The surface this antibody Fv covers is a patch of helices, with exposed hydrophobic side chains among charged ones, together with a connecting loop and the N-terminal tail. It belongs to coenzyme PQQ synthesis protein D (PqqD) from Paracoccus laeviglucosivorans.

Target: MPQGRPIRSVNYEDASGHFRIVADTNSMGRALLSRCNVENPAFRAAVRAIVEFEQDGGDAEDVRNKFIDALIEAGVYVRAE

Starting Fv: VH: QVQLVQSGAEVKKPGSSVKVSCKASGGTFRYFDYSWVRQAPGQGLEWMGSIDAYSGTANYAQKFQGRVTITADESTSTAYMELSSLRSEDTAVYYCARKNFVLTDHWGQGTLVTVSS VL: DIQMTQSPSSVSASVGDRVTITCRASQGVSGEFNWYQQKPGKAPKLLIYAILILQSGVPSRFSGSGSGTDFTLTISSLQPEDFATYYCQQLYSGITFGQGTKVEIK

Backbone model:
């Protein structure tokens, strides 16, 4: 898996109960595919934001916020920083 | 603004090899995979393999294992595909494409490789 | 390898018609499923990614749906510029394309 564009890290609980740290577009995208329903609007907004950021559109903090929102919508625990 | 520009068309004899280049601009080369997909005249799209531009690790379709080599050079932002032991059935347009975790977002213009005696 | 089977192989339809193209995967592909449009002499153009997300600049008459192994591309009101061949793609395990569906306008 390639290293994606850097984004400020997020620490979340995976399906096995282990905490994971992700800090780039590809790792965040994989987490969304693993933990979220594709029909959820928060998932779609997060994936679209990542794809646009990989094309030099948008803002890294906006991607990060949408990523966290999608995880929360999916019932995933995101650790406070 | 992302562009993938491929090397020009080639005419090859059976048994020889071809190496096609794909130069990426707009974006950071090492953040993506680069895939090679071919299309024979009147046929569909056929994936040949991909390279992780960060690690340099390539992954090949079983059909092409042993005949194809995919490489990447970060210093020039260029991916390469080399196909050996060419046959007439290898006549096709060869595309490079940039790939992330979920999609192929940009394609090169294609390179026609014609294999004839 | 994951087999991707499209149907129909071709469709002939009138401007304004609803066109539906299906794609069946030989196993589940998660959300790693896309649709492409290709016109003669051109590289494929991404239409829909992650089953149902519309690529920027693609008209809203295109939509995607499906889950598991069964996926659908719908053109709600066919336009003259939609004359093309459409391919499904999975990226879950390697990359596999469907064989294509040619859309012809009567």
């Amino acid at each position: 898996m390639p290293q994606g564009r850097p984004i400020r890290s997020v620490n979340y609980e995976d399906a096995s109960g282990h905490f994971r740290i992700v800090a780039d577009t590809n790792s965040m995208g994989r987490a969304l595919l693993s933990r979220c329903n594709v029909e959820n609007p928060a998932f779609r907004a997060a994936v679209r934001a990542i794809v646009e950021f990989e094309q030099d559109g948008g803002d890294a903090e906006d991607v990060r916020n949408k990523f966290i929102d999608a995880l929360i919508e999916a019932g995933v625990y995101v650790r406070a920083e | 603004q992302v562009q993938l520009v491929q090397s020009g068309a080639e005419v090859k004899k059976p048994g020889s090899s071809v190496k096609v280049s794909c130069k990426a601009s707009g974006g950071t080369f090492r953040y993506f995979d680069y895939s090679w997909v071919r299309q024979a005249p009147g046929q569909g799209l056929e994936w040949m393999g991909s390279i992780d531009a960060y690690s340099g690790t390539a992954n090949y379709a079983q059909k092409f294992q042993g005949r194809v080599t995919i490489t990447a050079d970060e210093s020039t932002s260029t991916a390469y595909m080399e196909l050996s032991s060419l046959r007439s059935e290898d006549t096709a347009v060869y595309y490079c494409a940039r790939k992330n975790f979920v999609l192929t977002d940009h394609w090169g213009q294609g390179t026609l490789v014609t294999v004839s005696s | 390898d994951i087999q991707m089977t499209q149907s129909p192989s071709s469709v002939s339809a009138s401007v304004g018609d609803r066109v539906t193209i299906t794609c069946r995967a030989s196993q589940g592909v998660s959300g790693e499923f896309n649709w492409y449009q290709q016109k003669p002499g051109k590289a494929p153009k991404l239409l829909i990614y992650a089953i149902l997300i519309l690529q920027s600049g693609v008209p809203s008459r295109f939509s995607g749906s499906g889950s598991g192994t069964d996926f659908t591309l719908t053109i709600s009101s066919l336009q003259p510029e939609d004359f093309a061949t459409y391919y499904c793609q999975q990226l879950y395990s390697g990359i596999t394309f469907g064989q294509g569906t040619k859309v012809e306008i009567k």

Every structure and binding verdict here comes from computation rather than experiment. Numbering is sequential along each chain. Binder residues carry VH or VL, and unmarked residues are the target's. Each design modifies the running best, initially the starting Fv, and only improvements carry forward.

## Design 1: VH 30

VH Arg30 has no steady target contact. Does VH R30W help or hurt?

Result: Neither, by prediction. The tryptophan only grazes Gln3, probably too peripheral to matter.

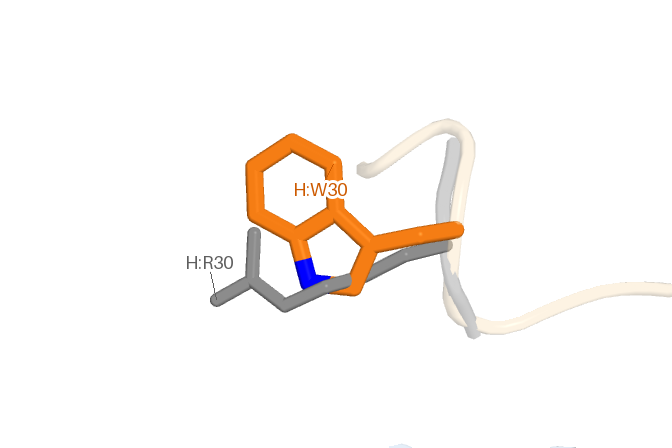
VH R30W, with the old side chain gray and the new orange; target residues, blue in other close-ups, are too distant to appear. Dashes in these pictures mark polar contacts in a single prediction; the text counts only contacts that most of the models share.

## Design 2: VL 31

VL Gly31 brushes Leu33 and Val38. Is VL G31F harmful or helpful to the complex?

Result: Harmful, as modelled. The ring packs against both, but VL Leu52 loses Glu39. Bulk here may disturb the neighboring fit.

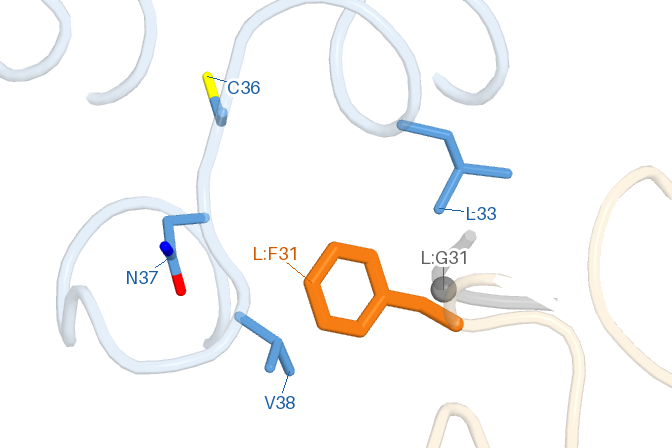
VL G31F beside Leu33 and Val38.

## Design 3: VL 49

Framework residue VL Tyr49 rests on Val47 and Val51. Claim: VL Y49R is predicted to beat the running best. Agree or disagree?

Result: Disagree; predicted binding is far worse. No reliable pose emerges, so contacts cannot be read, but a charge plausibly suits two hydrophobic valines poorly.

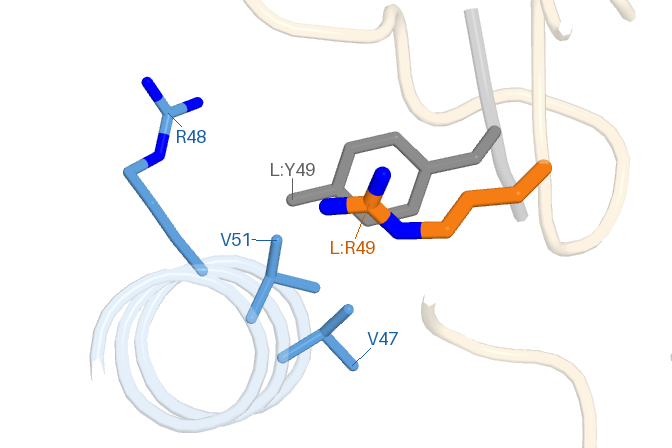
VL Y49R beside Val47, Arg48 and Val51.

## Design 4: VH 30, 31 and 101

VH Arg30 lacks a steady partner. VH Tyr31 lies along Gly4, Arg5 and Pro6, its backbone hydrogen-bonding Asn26. VH Phe101 nestles among Gly29, Arg30, Leu33, Val47 and Ile50. Do VH R30K, Y31H and F101Q make a better or worse binder?

Result: A far worse predicted binder. The lysine stays free, the histidine holds only Gly4, and the glutamine hydrogen-bonds Asn26 and Arg30. Lost hydrophobic packing is a likely cause, though no edit is isolated.

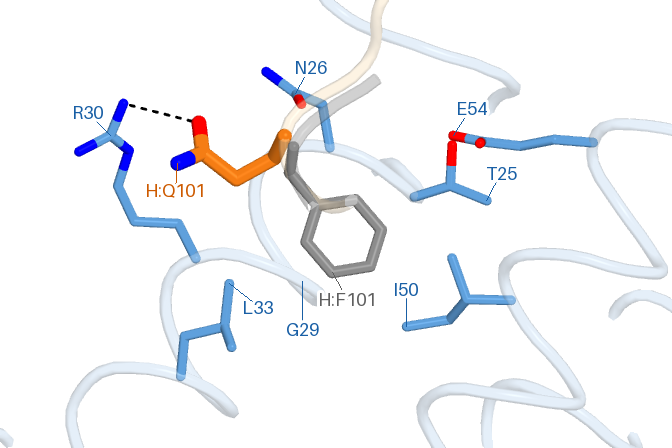
VH F101Q among Asn26, Arg30, Leu33 and Ile50.

## Design 5: VH 31 and 52, VL 49

VH Tyr31 covers the tail, VH Asp52 has no steady contact, and VL Tyr49 covers Val47 and Val51. What's the verdict on VH Y31S, VH D52I and VL Y49V?

Result: Unfavorable, with much weaker computed binding. Serine makes only a backbone hydrogen bond with Gly4, isoleucine grazes Gln3, and valine scarcely reaches Val47 and Val51. The pose shifts and VH Phe101 loses Val47 and Ile50, suggesting that one or both tyrosines brace the interface.

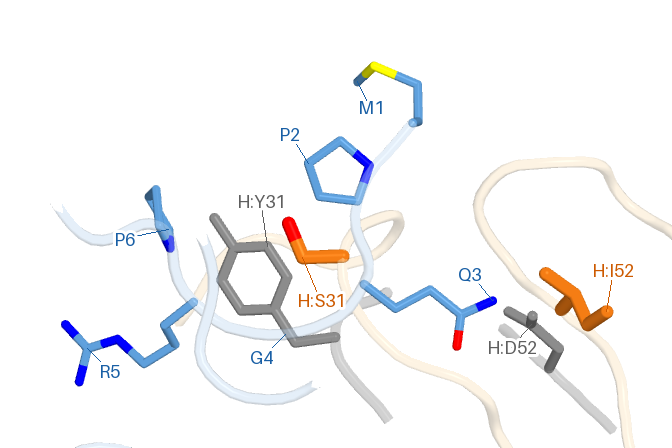
VH Y31S and D52I beside Met1 through Pro6.

## Design 6: VH 31

VH Tyr31 lies against Gly4, Arg5 and Pro6. Does VH Y31F weaken or strengthen the grip?

Result: Neither; the predicted grip is essentially unchanged. Phenylalanine covers the same three residues, so the hydroxyl appears dispensable.

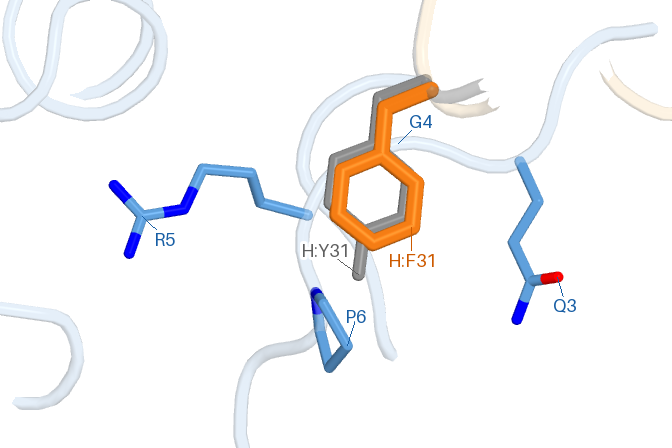
VH Y31F beside Gly4, Arg5 and Pro6.

## Design 7: VH 31, VL 53 and 55

VH Tyr31 covers the tail, VL Ile53 meets Arg44 and Val47, and VL Gln55 skims target Gln55. Do VH Y31T, VL I53L and VL Q55H help or hurt?

Result: They hurt predicted binding greatly. Both VL replacements keep their contacts, but threonine misses Pro6. VH Phe101 loses Val47, and VH Arg98 loses its hydrogen bond to the Glu54 backbone. The missing ring may contribute.

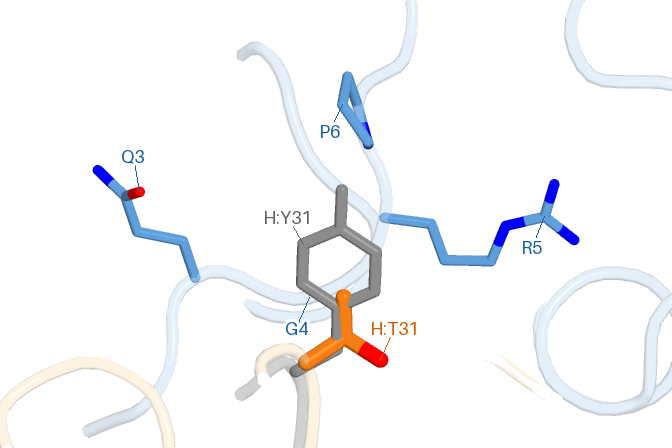
VH Y31T beside Gly4, Arg5 and Pro6.

## Design 8: VH 30 and 100, VL 31

VH Arg30 is unengaged, VH Asn100 hydrogen-bonds Glu54, and VL Gly31 brushes Leu33 and Val38. Are VH R30S, VH N100Y and VL G31F harmful or helpful?

Result: Very harmful, by prediction. Serine stays unengaged, tyrosine hydrogen-bonds Thr25 and Glu54, and phenylalanine reaches Leu33, Val38 and Phe43. Yet VH Phe32 and VH Arg98 lose Glu54, and VH Tyr31 loses Pro6. The added rings may displace established contacts.

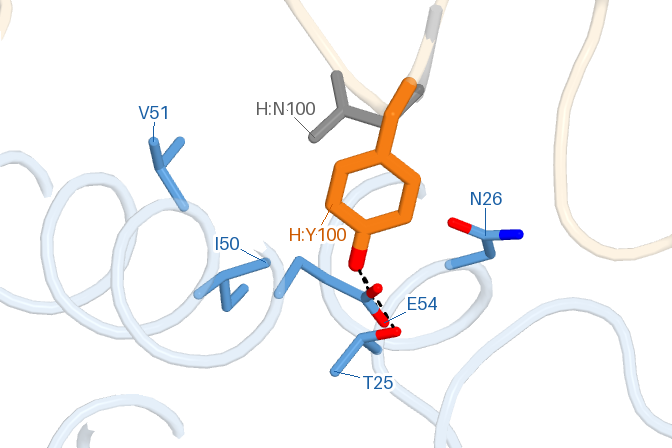
VH N100Y beside Thr25, Asn26, Ile50 and Glu54.

## Design 9: VH 32, VL 31 and 50

VH Phe32 leans on Glu54, while VL Gly31 and VL Ala50 lightly touch Val38. Claim: VH F32A with VL G31K and A50L improves predicted binding. Agree or disagree?

Result: Disagree; it is expected to bind worse. Alanine only grazes Pro2, lysine hydrogen-bonds the Leu33 and Cys36 backbones, and leucine meets Leu33, Phe43 and Val47. VH Phe101 loses Val47 and VH Leu103 loses Val51, perhaps through crowding.

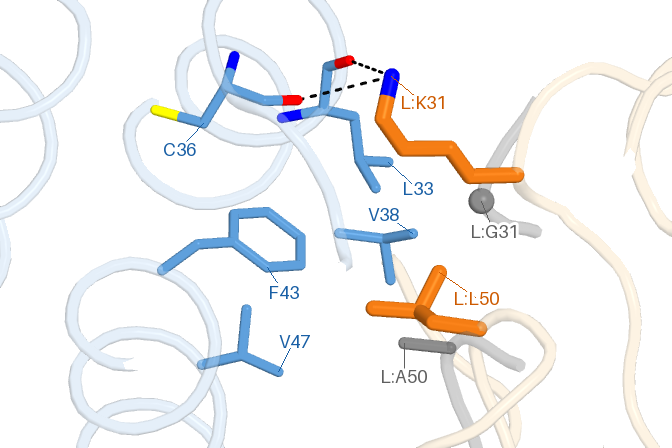
VL G31K and A50L beside Leu33, Cys36, Phe43 and Val47.

## Design 10: VH 32

VH Phe32 rests against Glu54. What's the verdict on VH F32T?

Result: Unfavorable, with weaker predicted binding. Threonine merely brushes Gln3. Like alanine, it seems too short to replace the ring against Glu54.

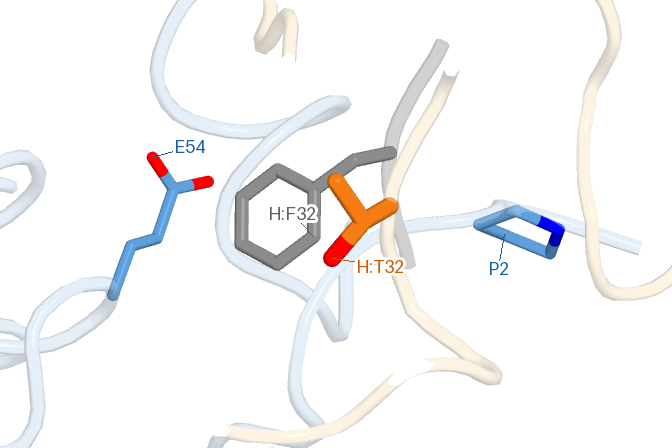
VH F32T with Pro2 and Glu54.

## Design 11: VH 101

VH Phe101 sits between the helices, against Leu33, Val47 and Ile50. Does VH F101N weaken or strengthen the grip?

Result: It sharply weakens the modelled grip. Asparagine turns to Asn26 and Glu54, while VH Phe32, VH Arg98 and VH Asn100 lose interactions with Glu54. A small polar group apparently cannot replace a buried ring.

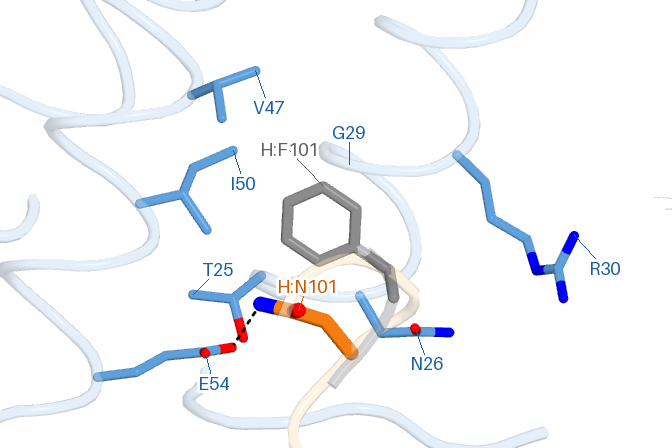
VH F101N among Asn26, Val47, Ile50 and Glu54.

## Design 12: VH 54, 101 and 102

VH Tyr54 grazes Gln3, VH Phe101 occupies the hydrophobic patch, and VH Val102 skims it. Do VH Y54L, F101H and V102F help or hurt?

Result: They hurt badly, as computed. Leucine still grazes Gln3, while histidine gives up Val47 and Ile50 to the new phenylalanine. A neighboring ring seems not to compensate, though the edits are not separated.

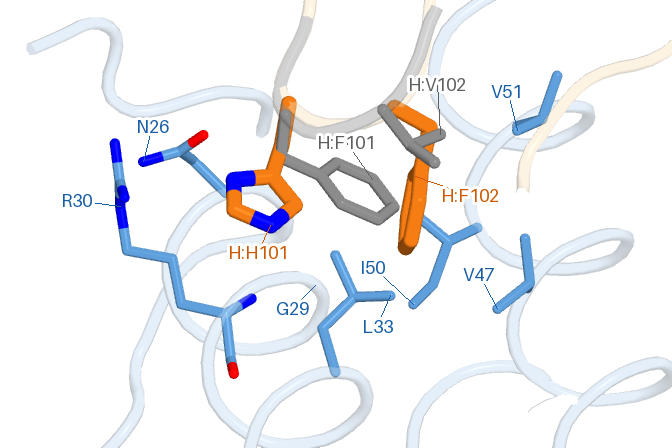
VH F101H and V102F among Leu33, Val47 and Ile50.

## Design 13: VL 52

VL Leu52 contacts Glu39 and Arg44. Is VL L52K harmful or helpful?

Result: Neither; the prediction is roughly neutral. Lysine forms a salt bridge with Glu39 but sits near positive Arg44, so attraction and repulsion may cancel.

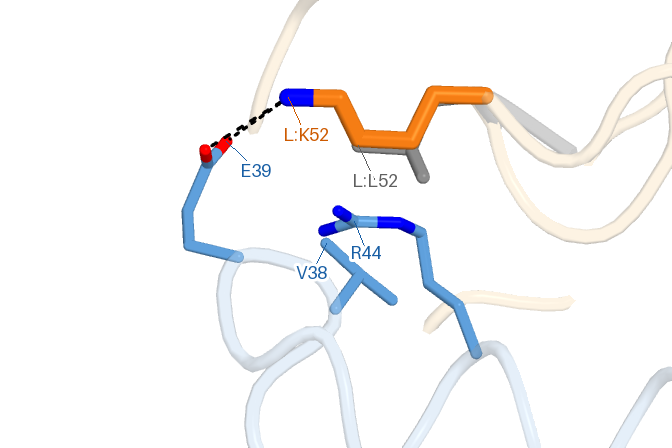
VL L52K beside Glu39 and Arg44.

## Design 14: VH 101

VH Phe101 touches Gly29, Arg30, Leu33, Val47 and Ile50. Claim: VH F101W is a better predicted binder than the running best. Agree or disagree?

Result: Agree; it is predicted to bind better and becomes the running best. Tryptophan keeps those partners, adds Asn26 and hydrogen-bonds Glu54. A larger ring with its own hydrogen-bond donor apparently outweighs VH Arg98 losing Glu54 and VH His106 losing Gln55.

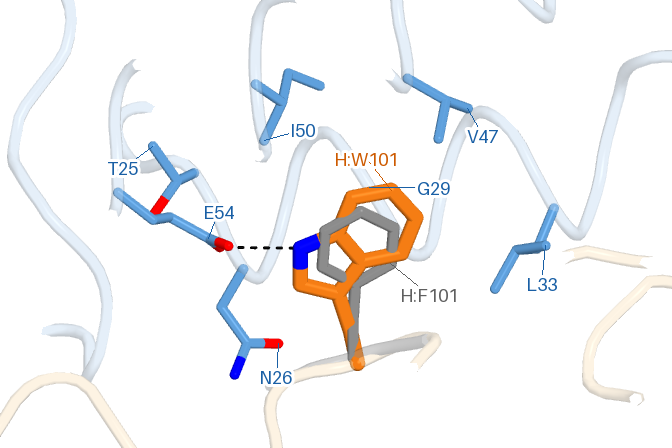
VH F101W among Asn26, Leu33, Ile50 and Glu54.

## Design 15: VH 101

VH Trp101 spans the hydrophobic patch and reaches Glu54. Does VH W101S make a better or worse binder?

Result: A far worse one, by prediction. Serine hydrogen-bonds Asn26 and touches Arg30 but abandons Leu33, Val47 and Ile50. Polar contacts again seem a poor trade for burial.

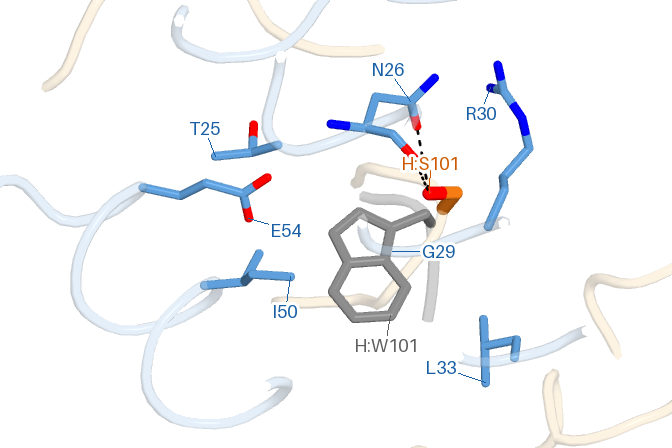
VH W101S among Asn26, Arg30, Leu33 and Ile50.

## Design 16: VH 103 and 105, VL 30

VH Leu103 rests on Val51, VH Asp105 hydrogen-bonds Gln55, and VL Ser30 brushes Leu33. What's the verdict on VH L103R, VH D105N and VL S30N?

Result: Favorable, with stronger predicted binding; all three join the running best. Each replacement keeps its predecessor's contact. At the tail, VH Asp33 and VH Asp52 gain Pro2, while contacts with Met1 and Gln3 are lost. These changes do not clearly explain the gain, and no single edit earns the credit.

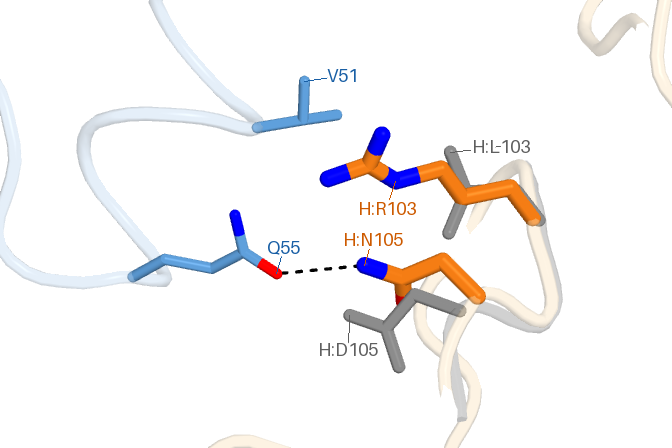
VH L103R and D105N beside Val51 and Gln55.

## Design 17: VH 54

VH Tyr54 now packs against Gln3 and hydrogen-bonds it. Does VH Y54W weaken or strengthen the grip?

Result: Neither; the computed grip stays comparable. Tryptophan covers Pro2 and Gln3 without the hydrogen bond, plausibly an even exchange.

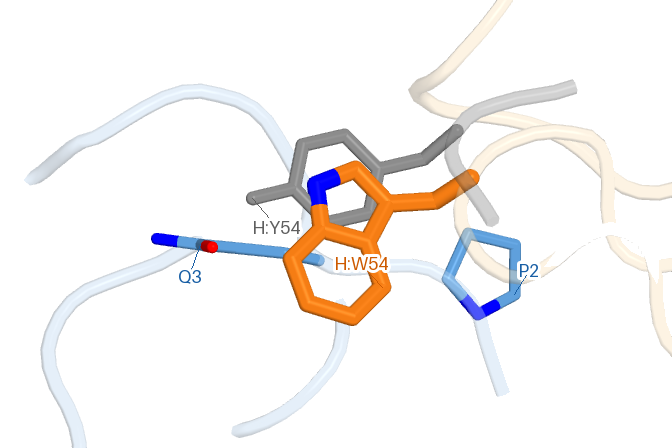
VH Y54W beside Pro2 and Gln3.

## What does this target want?

The overall best is design 16, carrying VH F101W, L103R and D105N with VL S30N. It is predicted to bind better than the start, through a confidently modelled interface.

Final Fv: VH: QVQLVQSGAEVKKPGSSVKVSCKASGGTFRYFDYSWVRQAPGQGLEWMGSIDAYSGTANYAQKFQGRVTITADESTSTAYMELSSLRSEDTAVYYCARKNWVRTNHWGQGTLVTVSS VL: DIQMTQSPSSVSASVGDRVTITCRASQGVNGEFNWYQQKPGKAPKLLIYAILILQSGVPSRFSGSGSGTDFTLTISSLQPEDFATYYCQQLYSGITFGQGTKVEIK

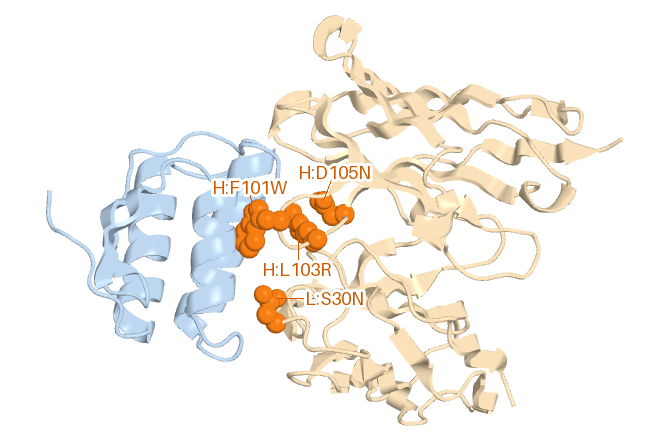
The final complex, with the target pale blue, the binder pale orange and the changed side chains as orange spheres.

Above all, the predictions favor a large hydrophobic aromatic at VH 101. Tryptophan does best, covering Leu33, Val47 and Ile50 while hydrogen-bonding Glu54. Around it, they favor keeping rings at VL 49 against Val47, VH 32 against Glu54, and probably VH 31 along the tail, where tyrosine and phenylalanine are comparable. The best design also retains VH Asn100 as a polar partner for Glu54. VH Arg103, VH Asn105 and VL Asn30 are supported only as a set.

The predictions discourage small polar residues at VH 101, arginine at VL 49 and bulk at VL 31, and show no gain from tryptophan at VH 30 or VH 54. Extra contacts seem to count for little when the central hydrophobic packing is given up.